Mutating a nanobody against an Actinoplanes AbfB domain

The target was an AbfB domain-containing protein from Actinoplanes, and the sequence used may cover just one domain of it.

Target sequence: MSLSSANAAGRYVTAPGGYVLLTAVGPDDPVAARRQATFQVVAGLNDRTCFSFRSADGRYLRHASWRLRLNPSDGSALFRGDATFCPQAGQPAGSVLLESSNYPGWFLRHRGDELWVDQFDGSPGFRADGSFLVRPALAD

Its site was largely nonpolar, with Val41, Phe51, Pro87, Gln88, Ala89, Val96 and Val134 in strands, and Thr49, Ala93 and Pro136 in loops. The binder was a nanobody of 116 residues, numbered sequentially along the chain, with three binding loops called CDR1, CDR2 and CDR3.

Starting nanobody: EVKLVESGGGLVQPGGSLRLSCAASGSISSFLSMGWYRQTPGKQRDLVADIFSNGGTYYGDSVKGRFTISRDNTKNTVYLQMNSLKPEDTAVYYCYGLSLSGDEYWGQGTQVTVSS

Co-folded model of the target and the binder:
Amino acid sequence: MSLSSANAAGRYVTAPGGYVLLTAVGPDDPVAARRQATFQVVAGLNDRTCFSFRSADGRYLRHASWRLRLNPSDGSALFRGDATFCPQAGQPAGSVLLESSNYPGWFLRHRGDELWVDQFDGSPGFRADGSFLVRPALAD
Amino acid sequence: EVKLVESGGGLVQPGGSLRLSCAASGSISSFLSMGWYRQTPGKQRDLVADIFSNGGTYYGDSVKGRFTISRDNTKNTVYLQMNSLKPEDTAVYYCYGLSLSGDEYWGQGTQVTVSS
């Protein structure tokens, strides 16, 4: 599966390195670029009613110092909490907000091209930046 | 392969109630969300209600307070309780599922008609 921004059409959550970015990716891009936007959703490492996002090489999306990263699990409770996100209804309808499991009230959102976990401020702008669409994988 | 089958549609007078059911042929634990869309002729399908894997719910503004979505994981079934029905609720109601892999599943649709 892939995650696209609900307010920035054609831009996807990608992990070209250790940091996660919101980048333009399409079906005609190189396989390597499409794979950087492709994740497997698994039961949340900290809460099985929530989710964790695993890359093909076994690393996980997780926040650290509030920035979203792609890191291997160290097996710790901290990592499990950092890597677990709980869904809520986003804006528009059909999109999702992703709340941090270990920091309730803090949500994944983009700041331009960067992905951060920030405290929800109630604004429509925050909700728009934090809303993602679950899409089919862009690569095998 | 999961199939979604709706039931419970029909003709009802304004102010009446209906309960829709959506039975899945497999485990619904593999879905991020399940829900209901509705469509009138010539229009796009509108989201009516969603229920997420963690039990969180969402309702469209026009149905909030009148409709209730619920699920029974042991029966792999999602329900939509529709109360205080209005003529504007007349539509084909589709069960919808979004898998954790990003795949979309649609039922065949069930007609709901609210008319005196």
């Amino acid at each position: 599966m892939s995650l696209s921004s609900a307010n920035a059409a054609g831009r996807y959550v990608t992990a070209p390195g250790g940091y996660v970015l919101l980048t333009a990716v399409g079906p005609d891009d190189p396989v390597a670029a499409r794979r950087q936007a492709t994740f497997q959703v698994v039961a949340g490492l900290n809460d099985r009613t929530c989710f964790s996002f695993r890359s093909a090489d076994g690393r996980y999306l997780r926040h650290a110092s509030w920035r979203l990263r792609l890191n291997p699990s160290d097996g710790s409770a901290l990592f499990r909490g950092d890597a677990t996100f709980c869904p809520q209804a986003g804006q528009p309808a059909g999109s999702v907000l992703l709340e941090s499991s270990n920091y309730p009230g803090w949500f994944l959102r983009h700041r331009g091209d960067e992905l951060w976990v920030d405290q929800f401020d109630g604004s429509p702008g925050f909700r728009a930046d934090g809303s993602f669409l679950v899409r089919p994988a862009l690569a095998d | 392969e999961v199939k979604l089958v709706e039931s419970g549609g029909g003709l009802v007078q304004p102010g009446g109630s209906l309960r829709l059911s959506c039975a899945a042929s497999g485990s619904i634990s593999s879905f991020l969300s399940m829900g209901w869309y509705r469509q009138t002729p010539g229009k796009q399908r509108d989201l009516v209600a969603d229920i997420f894997s963690n039990g969180g719910t969402y309702y469209g503004d026009s149905v909030k307070g009148r409709f209730t979505i619920s699920r029974d994981n042991t029966k792999n079934t999602v329900y939509l309780q529709m109360n205080s029905l209005k003529p504007e609720d007349t539509a084909v109601y589709y069960c919808y599922g979004l898998s954790l892999s990003g795949d979309e599943y649609w039922g065949q649709g069930t007609q709901v008609t609210v008319s005196s």

All structures and outcomes described here were computed, and none was tested in the laboratory. Each variant was built on the best design so far and compared with it.

The first variant changed the nanobody's Phe52 to Leu in CDR2 and Ser101 to Ala in CDR3. It was predicted to weaken binding greatly. Phe52 had lain against the target's Pro87, Gln88, Ala89 and Val96, while Ser101 only grazed the region around Pro136. The variant could not be placed reliably. Leucine may cover that patch less well than a flat ring, but the two mutations could not be separated.

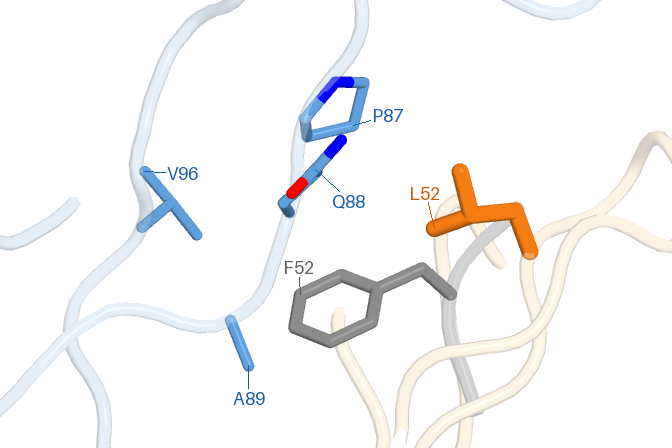
Phe52 to Leu beside the target's Pro87, Gln88, Ala89 and Val96, with the old side chain in gray, the new one in orange and target residues in blue. These views use one predicted model apiece and draw its polar contacts as dashes; the discussion ignores those that don't recur across predictions.

Changing Asn54 to Tyr, in CDR2, was predicted to weaken binding. The asparagine had rested against the target's Thr49 and Pro87 and formed a hydrogen bond to the Pro87 backbone. No dependable pose emerged with tyrosine, whose hydroxyl lies much farther out than the asparagine amide and probably could not make the same bond.

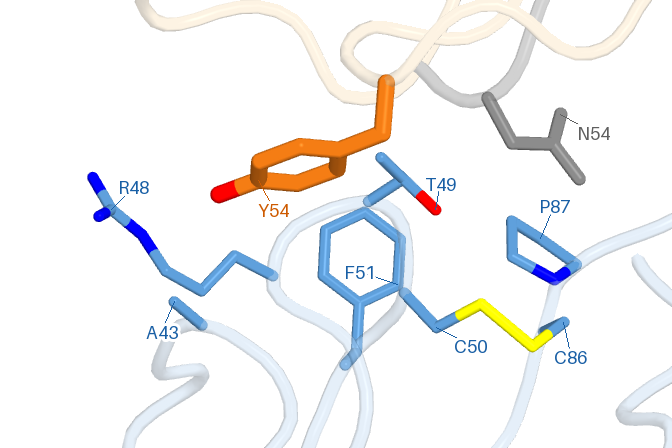
Asn54 to Tyr, with the target's Thr49, Cys50, Cys86 and Pro87.

Ser53 to Ile in CDR2 came paired with Leu100 to Phe in CDR3, and predicted binding fell sharply. Ser53 had only brushed the target's Thr49 and Phe51, whereas Leu100 had packed against Val41 and Phe51. The variant's position on the target was uncertain. Either larger side chain might have crowded the area around Phe51.

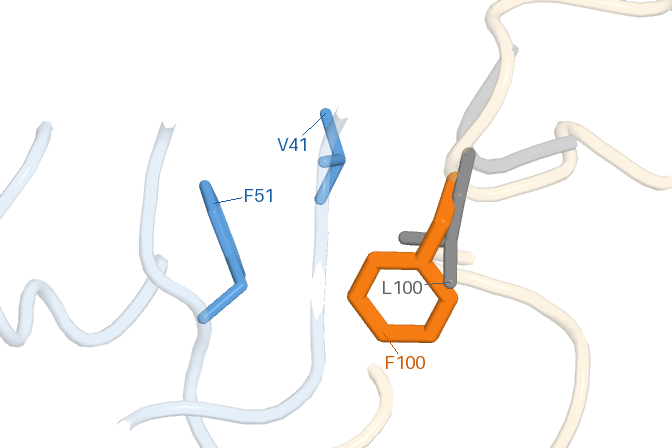
Leu100 to Phe, with the target's Val41 and Phe51.

In CDR1, Leu32 to Lys was predicted to weaken binding severely. Leucine had sat among the target's Phe51, Pro87 and Val134, and the lysine variant found no convincing fit. Burying a charge among these nonpolar residues would likely cost it its surrounding water and offer nothing in exchange.

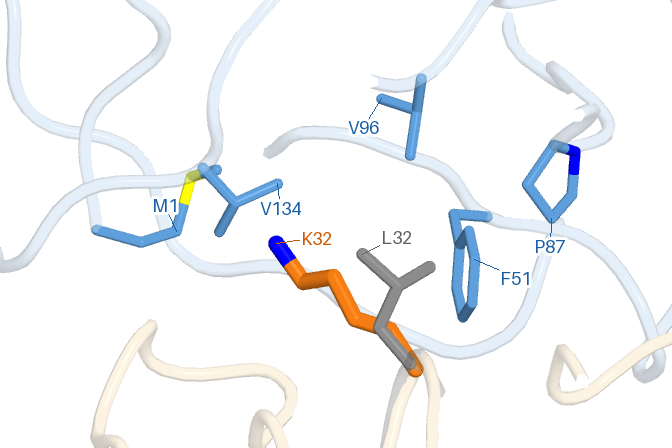
Leu32 to Lys, overlaid on the earlier design's pose, with the target's Phe51, Pro87, Val96 and Val134.

Ser53 to His, in CDR2, left predicted binding about the same. Histidine packed against the target's Phe51, which serine had hardly reached, but the nanobody's Leu98 lost its contact with the target's Val134. The gain and loss may have cancelled, and the starting design stayed in place.

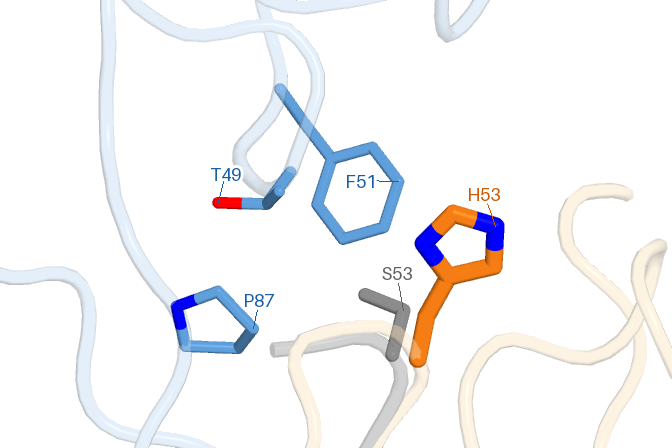
Ser53 to His, with the target's Thr49, Phe51 and Pro87.

With Leu98 to Ala in CDR3, the prediction was for much weaker binding. Leucine had leaned on the target's Val134, and no clear pose remained once it was cut back to a methyl group. That modest-looking contact may have closed off part of the nonpolar interface, or the leucine may have supported its own loop.

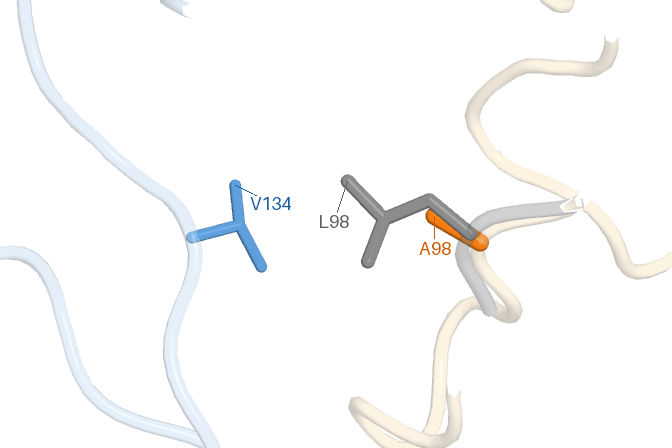
Leu98 to Ala, superimposed on the earlier design's pose, with the target's Val134.

The next variant changed Leu32 to Tyr in CDR1 and was predicted to bind far more weakly. Leucine's contacts with the target's Phe51, Pro87 and Val134 gave way to an uncertain placement. The ring might have been too large, or its hydroxyl might have lacked a partner in these nonpolar surroundings.

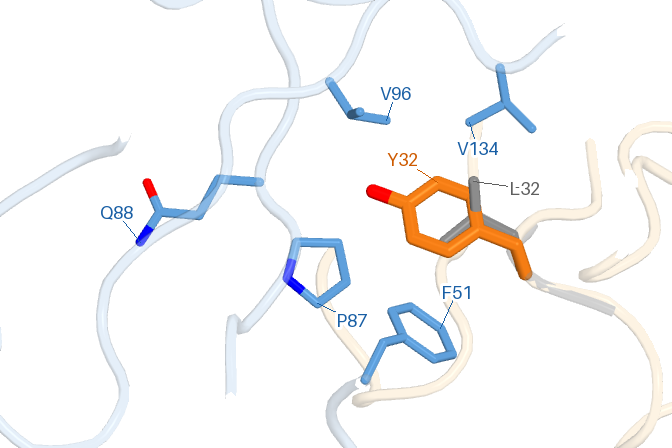
Leu32 to Tyr, laid onto the earlier design's pose, with the target's Phe51, Pro87, Val96 and Val134.

Gly102 to Val, in CDR3, was predicted to weaken binding greatly. Glycine had made only glancing contact with the target's Met1, Val134, Arg135 and Pro136, and the variant had no reliable pose. Such light contacts did not explain the loss. The loop may have needed a backbone shape that glycine adopts easily and branched valine resists.

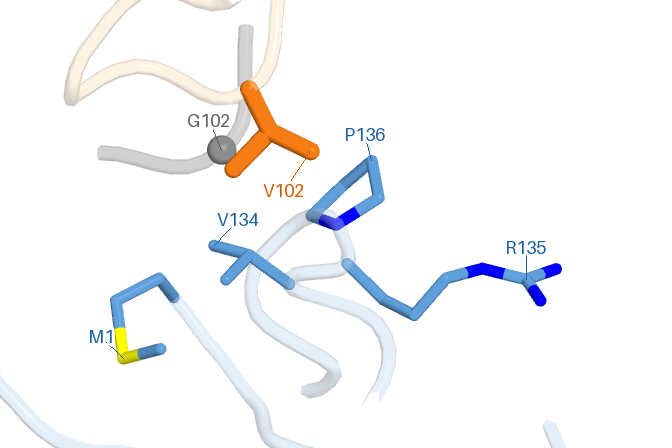
Gly102 to Val, with the target's Met1, Val134, Arg135 and Pro136.

Replacing Asn54 with His in CDR2 lowered predicted binding, and the complex could not be modelled with confidence. Histidine can donate a hydrogen bond, but its ring may not have matched the geometry with which asparagine reached the target's Pro87 backbone while fitting beside Thr49.

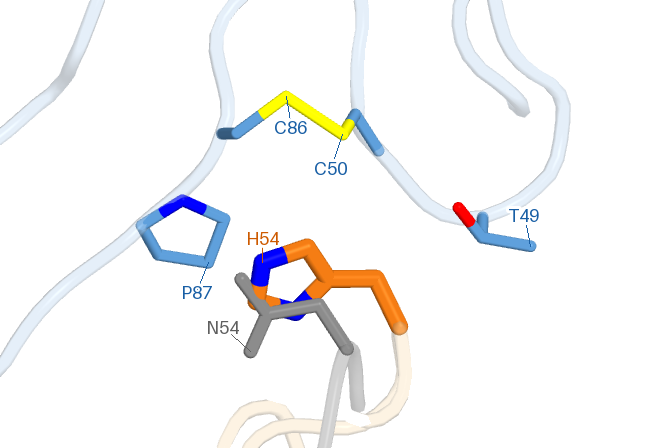
Asn54 to His, with the target's Thr49, Cys50, Cys86 and Pro87.

At the same position, Asn54 to Val was predicted to weaken binding markedly, with no trustworthy pose. Valine is close to asparagine in size, but its side chain cannot bond to the target's Pro87 backbone. Taken with tyrosine and histidine, this suggested that both shape and polarity mattered here.

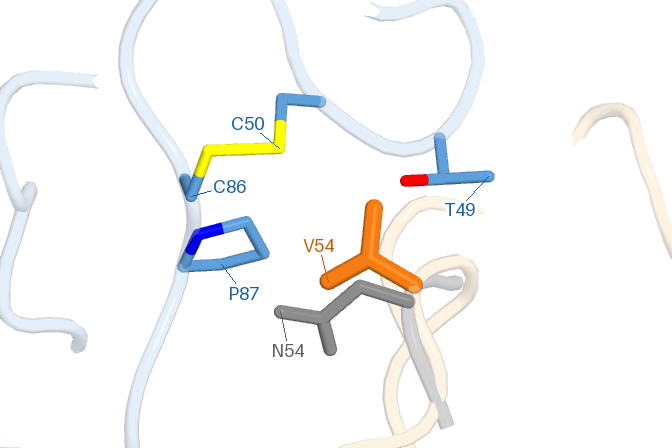
Asn54 to Val, overlaid on the earlier design's pose, with the target's Thr49, Cys50, Cys86 and Pro87.

Leu32 to Phe in CDR1, together with Asp103 to Asn in CDR3, was predicted to strengthen binding. Phenylalanine kept leucine's contacts with the target's Phe51, Pro87 and Val134 and also reached Val96. Asn103 grazed the target's Pro136, where aspartate had made no lasting contact. Fuller nonpolar packing was a plausible cause, which would point to the hydroxyl as tyrosine's earlier problem, but removing the negative charge may also have helped. This variant became the best design so far, and both mutations were carried forward.

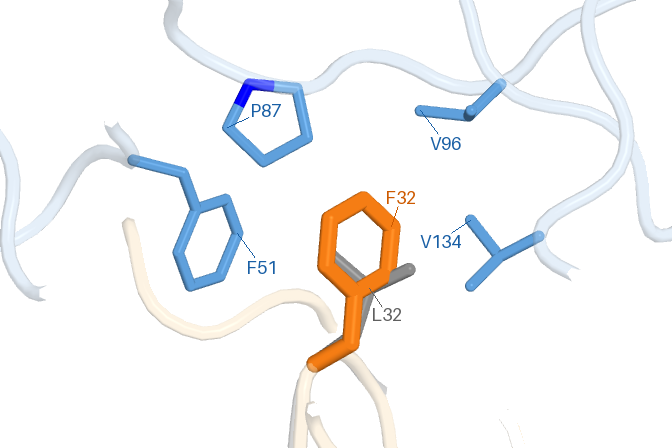
Leu32 to Phe, with the target's Phe51, Pro87, Val96 and Val134.

Combining Phe32 to Tyr in CDR1 with Asn54 to Trp in CDR2 produced a large predicted loss of binding and no settled pose. One mutation added a hydroxyl to the ring that lay by the target's Phe51, Val96 and Val134. The other put a bulky ring in place of the amide bonded to the target's Pro87. Earlier variants suggested that either could have hurt.

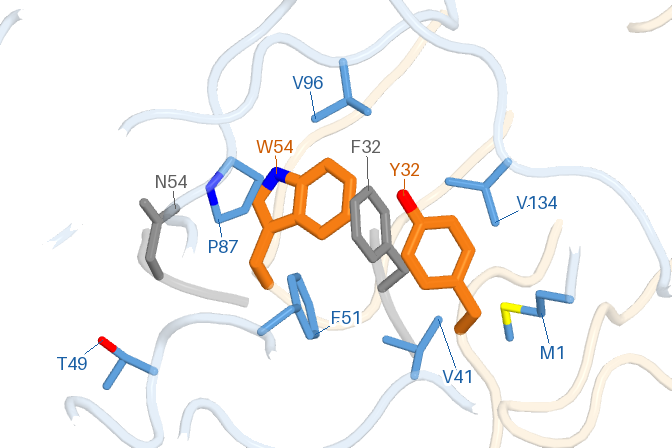
Phe32 to Tyr and Asn54 to Trp, with the target's Thr49, Phe51, Pro87, Val96 and Val134.

Phe52 to Tyr, in CDR2, made little difference to predicted binding. The ring still covered the target's Pro87, Gln88 and Ala89 but no longer packed against Val96, and the nanobody's Tyr58 lost contact with the target's Ala93. A hydroxyl seemed tolerable here, perhaps through a small shift of the ring, but phenylalanine was retained.

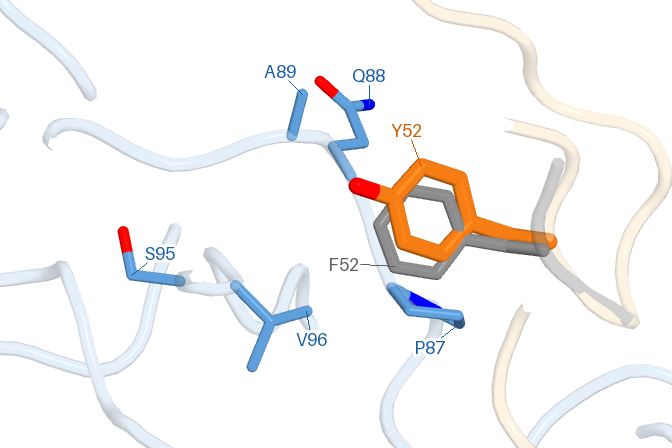
Phe52 to Tyr, with the target's Pro87, Gln88, Ala89 and Val96.

Two CDR2 mutations, Phe52 to Trp and Tyr58 to Met, were together predicted to weaken binding substantially. The original rings had met the target side by side, Phe52 on Pro87 to Ala89 and Val96, and Tyr58 on Ala89 and Ala93. The variant's placement was unresolved. Tryptophan may have been too wide, or flexible methionine a poor substitute for a flat ring.

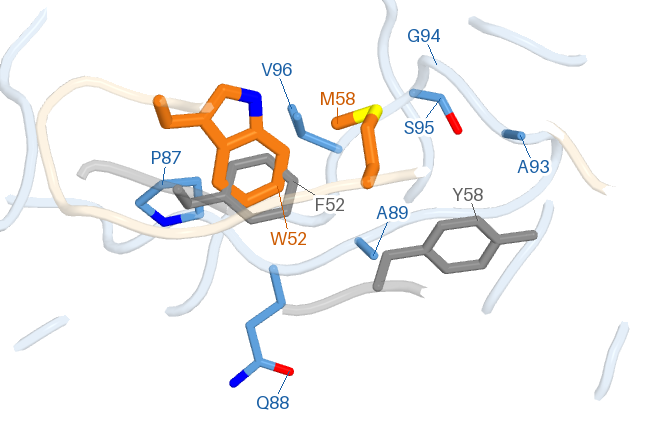
Phe52 to Trp and Tyr58 to Met, with the target's Pro87, Gln88, Ala89, Ala93 and Val96.

Ser53 to Pro, in CDR2, was predicted to strengthen binding greatly. Proline packed against the target's Phe51, which serine had only skimmed, and the neighboring Asn54 gained a hydrogen bond between its own backbone and that of the target's Thr49. Histidine had also reached Phe51 without a net gain, so that contact alone seemed insufficient. Proline restricts the backbone and may have held the loop in a shape suited to the new bond. The mutation joined the best design so far.

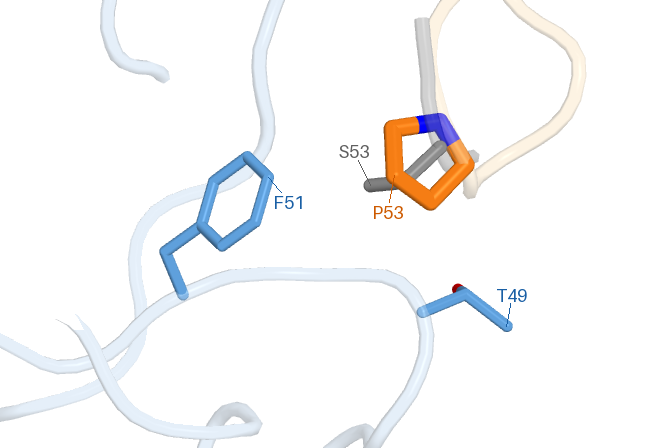
Ser53 to Pro, with the target's Thr49 and Phe51.

Predicted binding weakened when Tyr58 to Glu in CDR2 was combined with Ser101 to Asn in CDR3. Glutamate kept tyrosine's contact with the target's Ala89 but lost Ala93. Asn101, like serine, only brushed the target's Met1 and Arg135 to Ala137. Trading a ring for a charge beside two alanines seemed the likelier cause, though it was not tested alone.

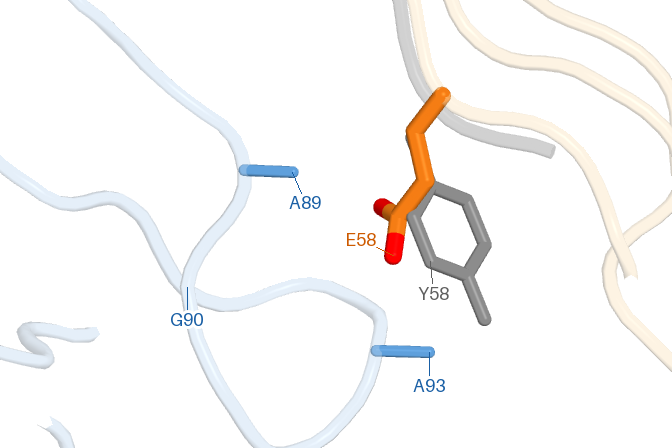
Tyr58 to Glu, with the target's Ala89, Gly90 and Ala93.

Asn54 to Ala in CDR2, with Ser101 to Arg in CDR3, was predicted to weaken binding steeply. Alanine kept the backbone bond and packing with the target's Thr49 but lost both the packing and the hydrogen bond at Pro87. Arg101 made the same faint contacts as serine. Elsewhere, the nanobody's Phe32 regained a contact with the target's Pro87 that had lapsed, while Tyr58 slipped off Ala93. Losing the amide fitted the other results at position 54, although arginine may have contributed.

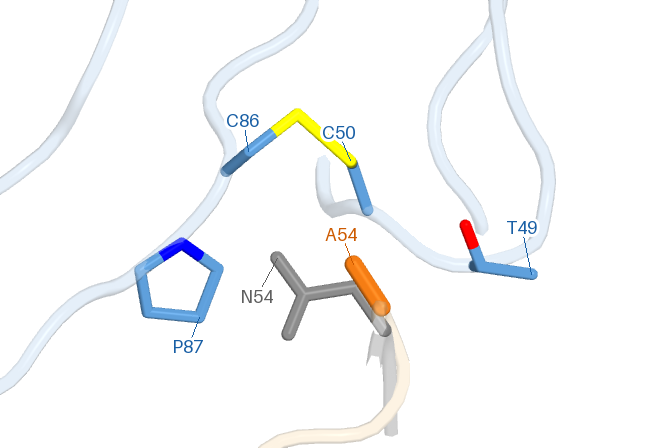
Asn54 to Ala, with the target's Thr49, Cys50, Cys86 and Pro87.

Changing Gly56 to Asn, in CDR2, was predicted to strengthen binding. Glycine had made no consistent contact, whereas asparagine formed a hydrogen bond to the backbone of the target's Pro87, and Asn54 kept its own. Proline has no backbone NH, so both amides presumably donated to its carbonyl oxygen. This mutation was kept.

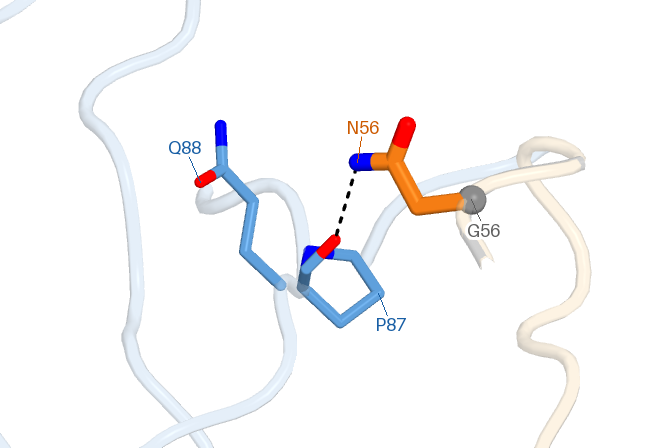
Gly56 to Asn, with the target's Pro87 and Gln88.

The best design overall therefore carried Leu32 to Phe, Ser53 to Pro, Gly56 to Asn and Asp103 to Asn. It was predicted to bind far more strongly than the starting nanobody, and its interface was modelled with confidence.

Final nanobody: EVKLVESGGGLVQPGGSLRLSCAASGSISSFFSMGWYRQTPGKQRDLVADIFPNGNTYYGDSVKGRFTISRDNTKNTVYLQMNSLKPEDTAVYYCYGLSLSGNEYWGQGTQVTVSS

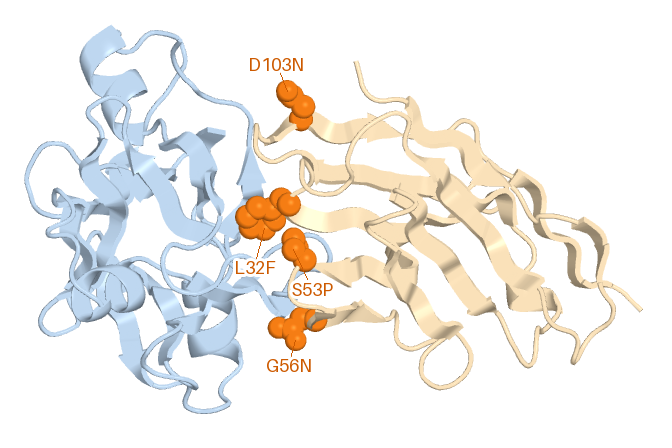
The whole final complex, with the target in pale blue, the nanobody in pale orange and the side chains that differ from the start as orange spheres.

The predictions favored a binder that covered this target's nonpolar surface closely. That meant Phe32 against the target's Phe51, Val96 and Val134, Leu98 against Val134, and Leu100 against Val41 and Phe51. Along the target's Pro87 to Ala93 stretch, they favored Phe or Tyr at binder position 52 and Tyr at 58, with the framework's Leu47 also meeting the target's Ala93. In the CDR2 turn, they favored Pro53 against the target's Phe51 and short amides at 54 and 56, which bonded to the target's Pro87 backbone while the backbone of 54 paired with Thr49.

The predictions argued against a charge or hydroxyl at binder position 32, shortening Leu98, putting valine in place of Gly102, and every replacement tried for Asn54. Evidence against Leu or Trp at 52, Ile at 53, Met or Glu at 58 and Phe at 100 came only from paired mutations and was less certain. Overall, the favored design combined well-fitted nonpolar side chains with precisely placed hydrogen bonds to the target's backbone.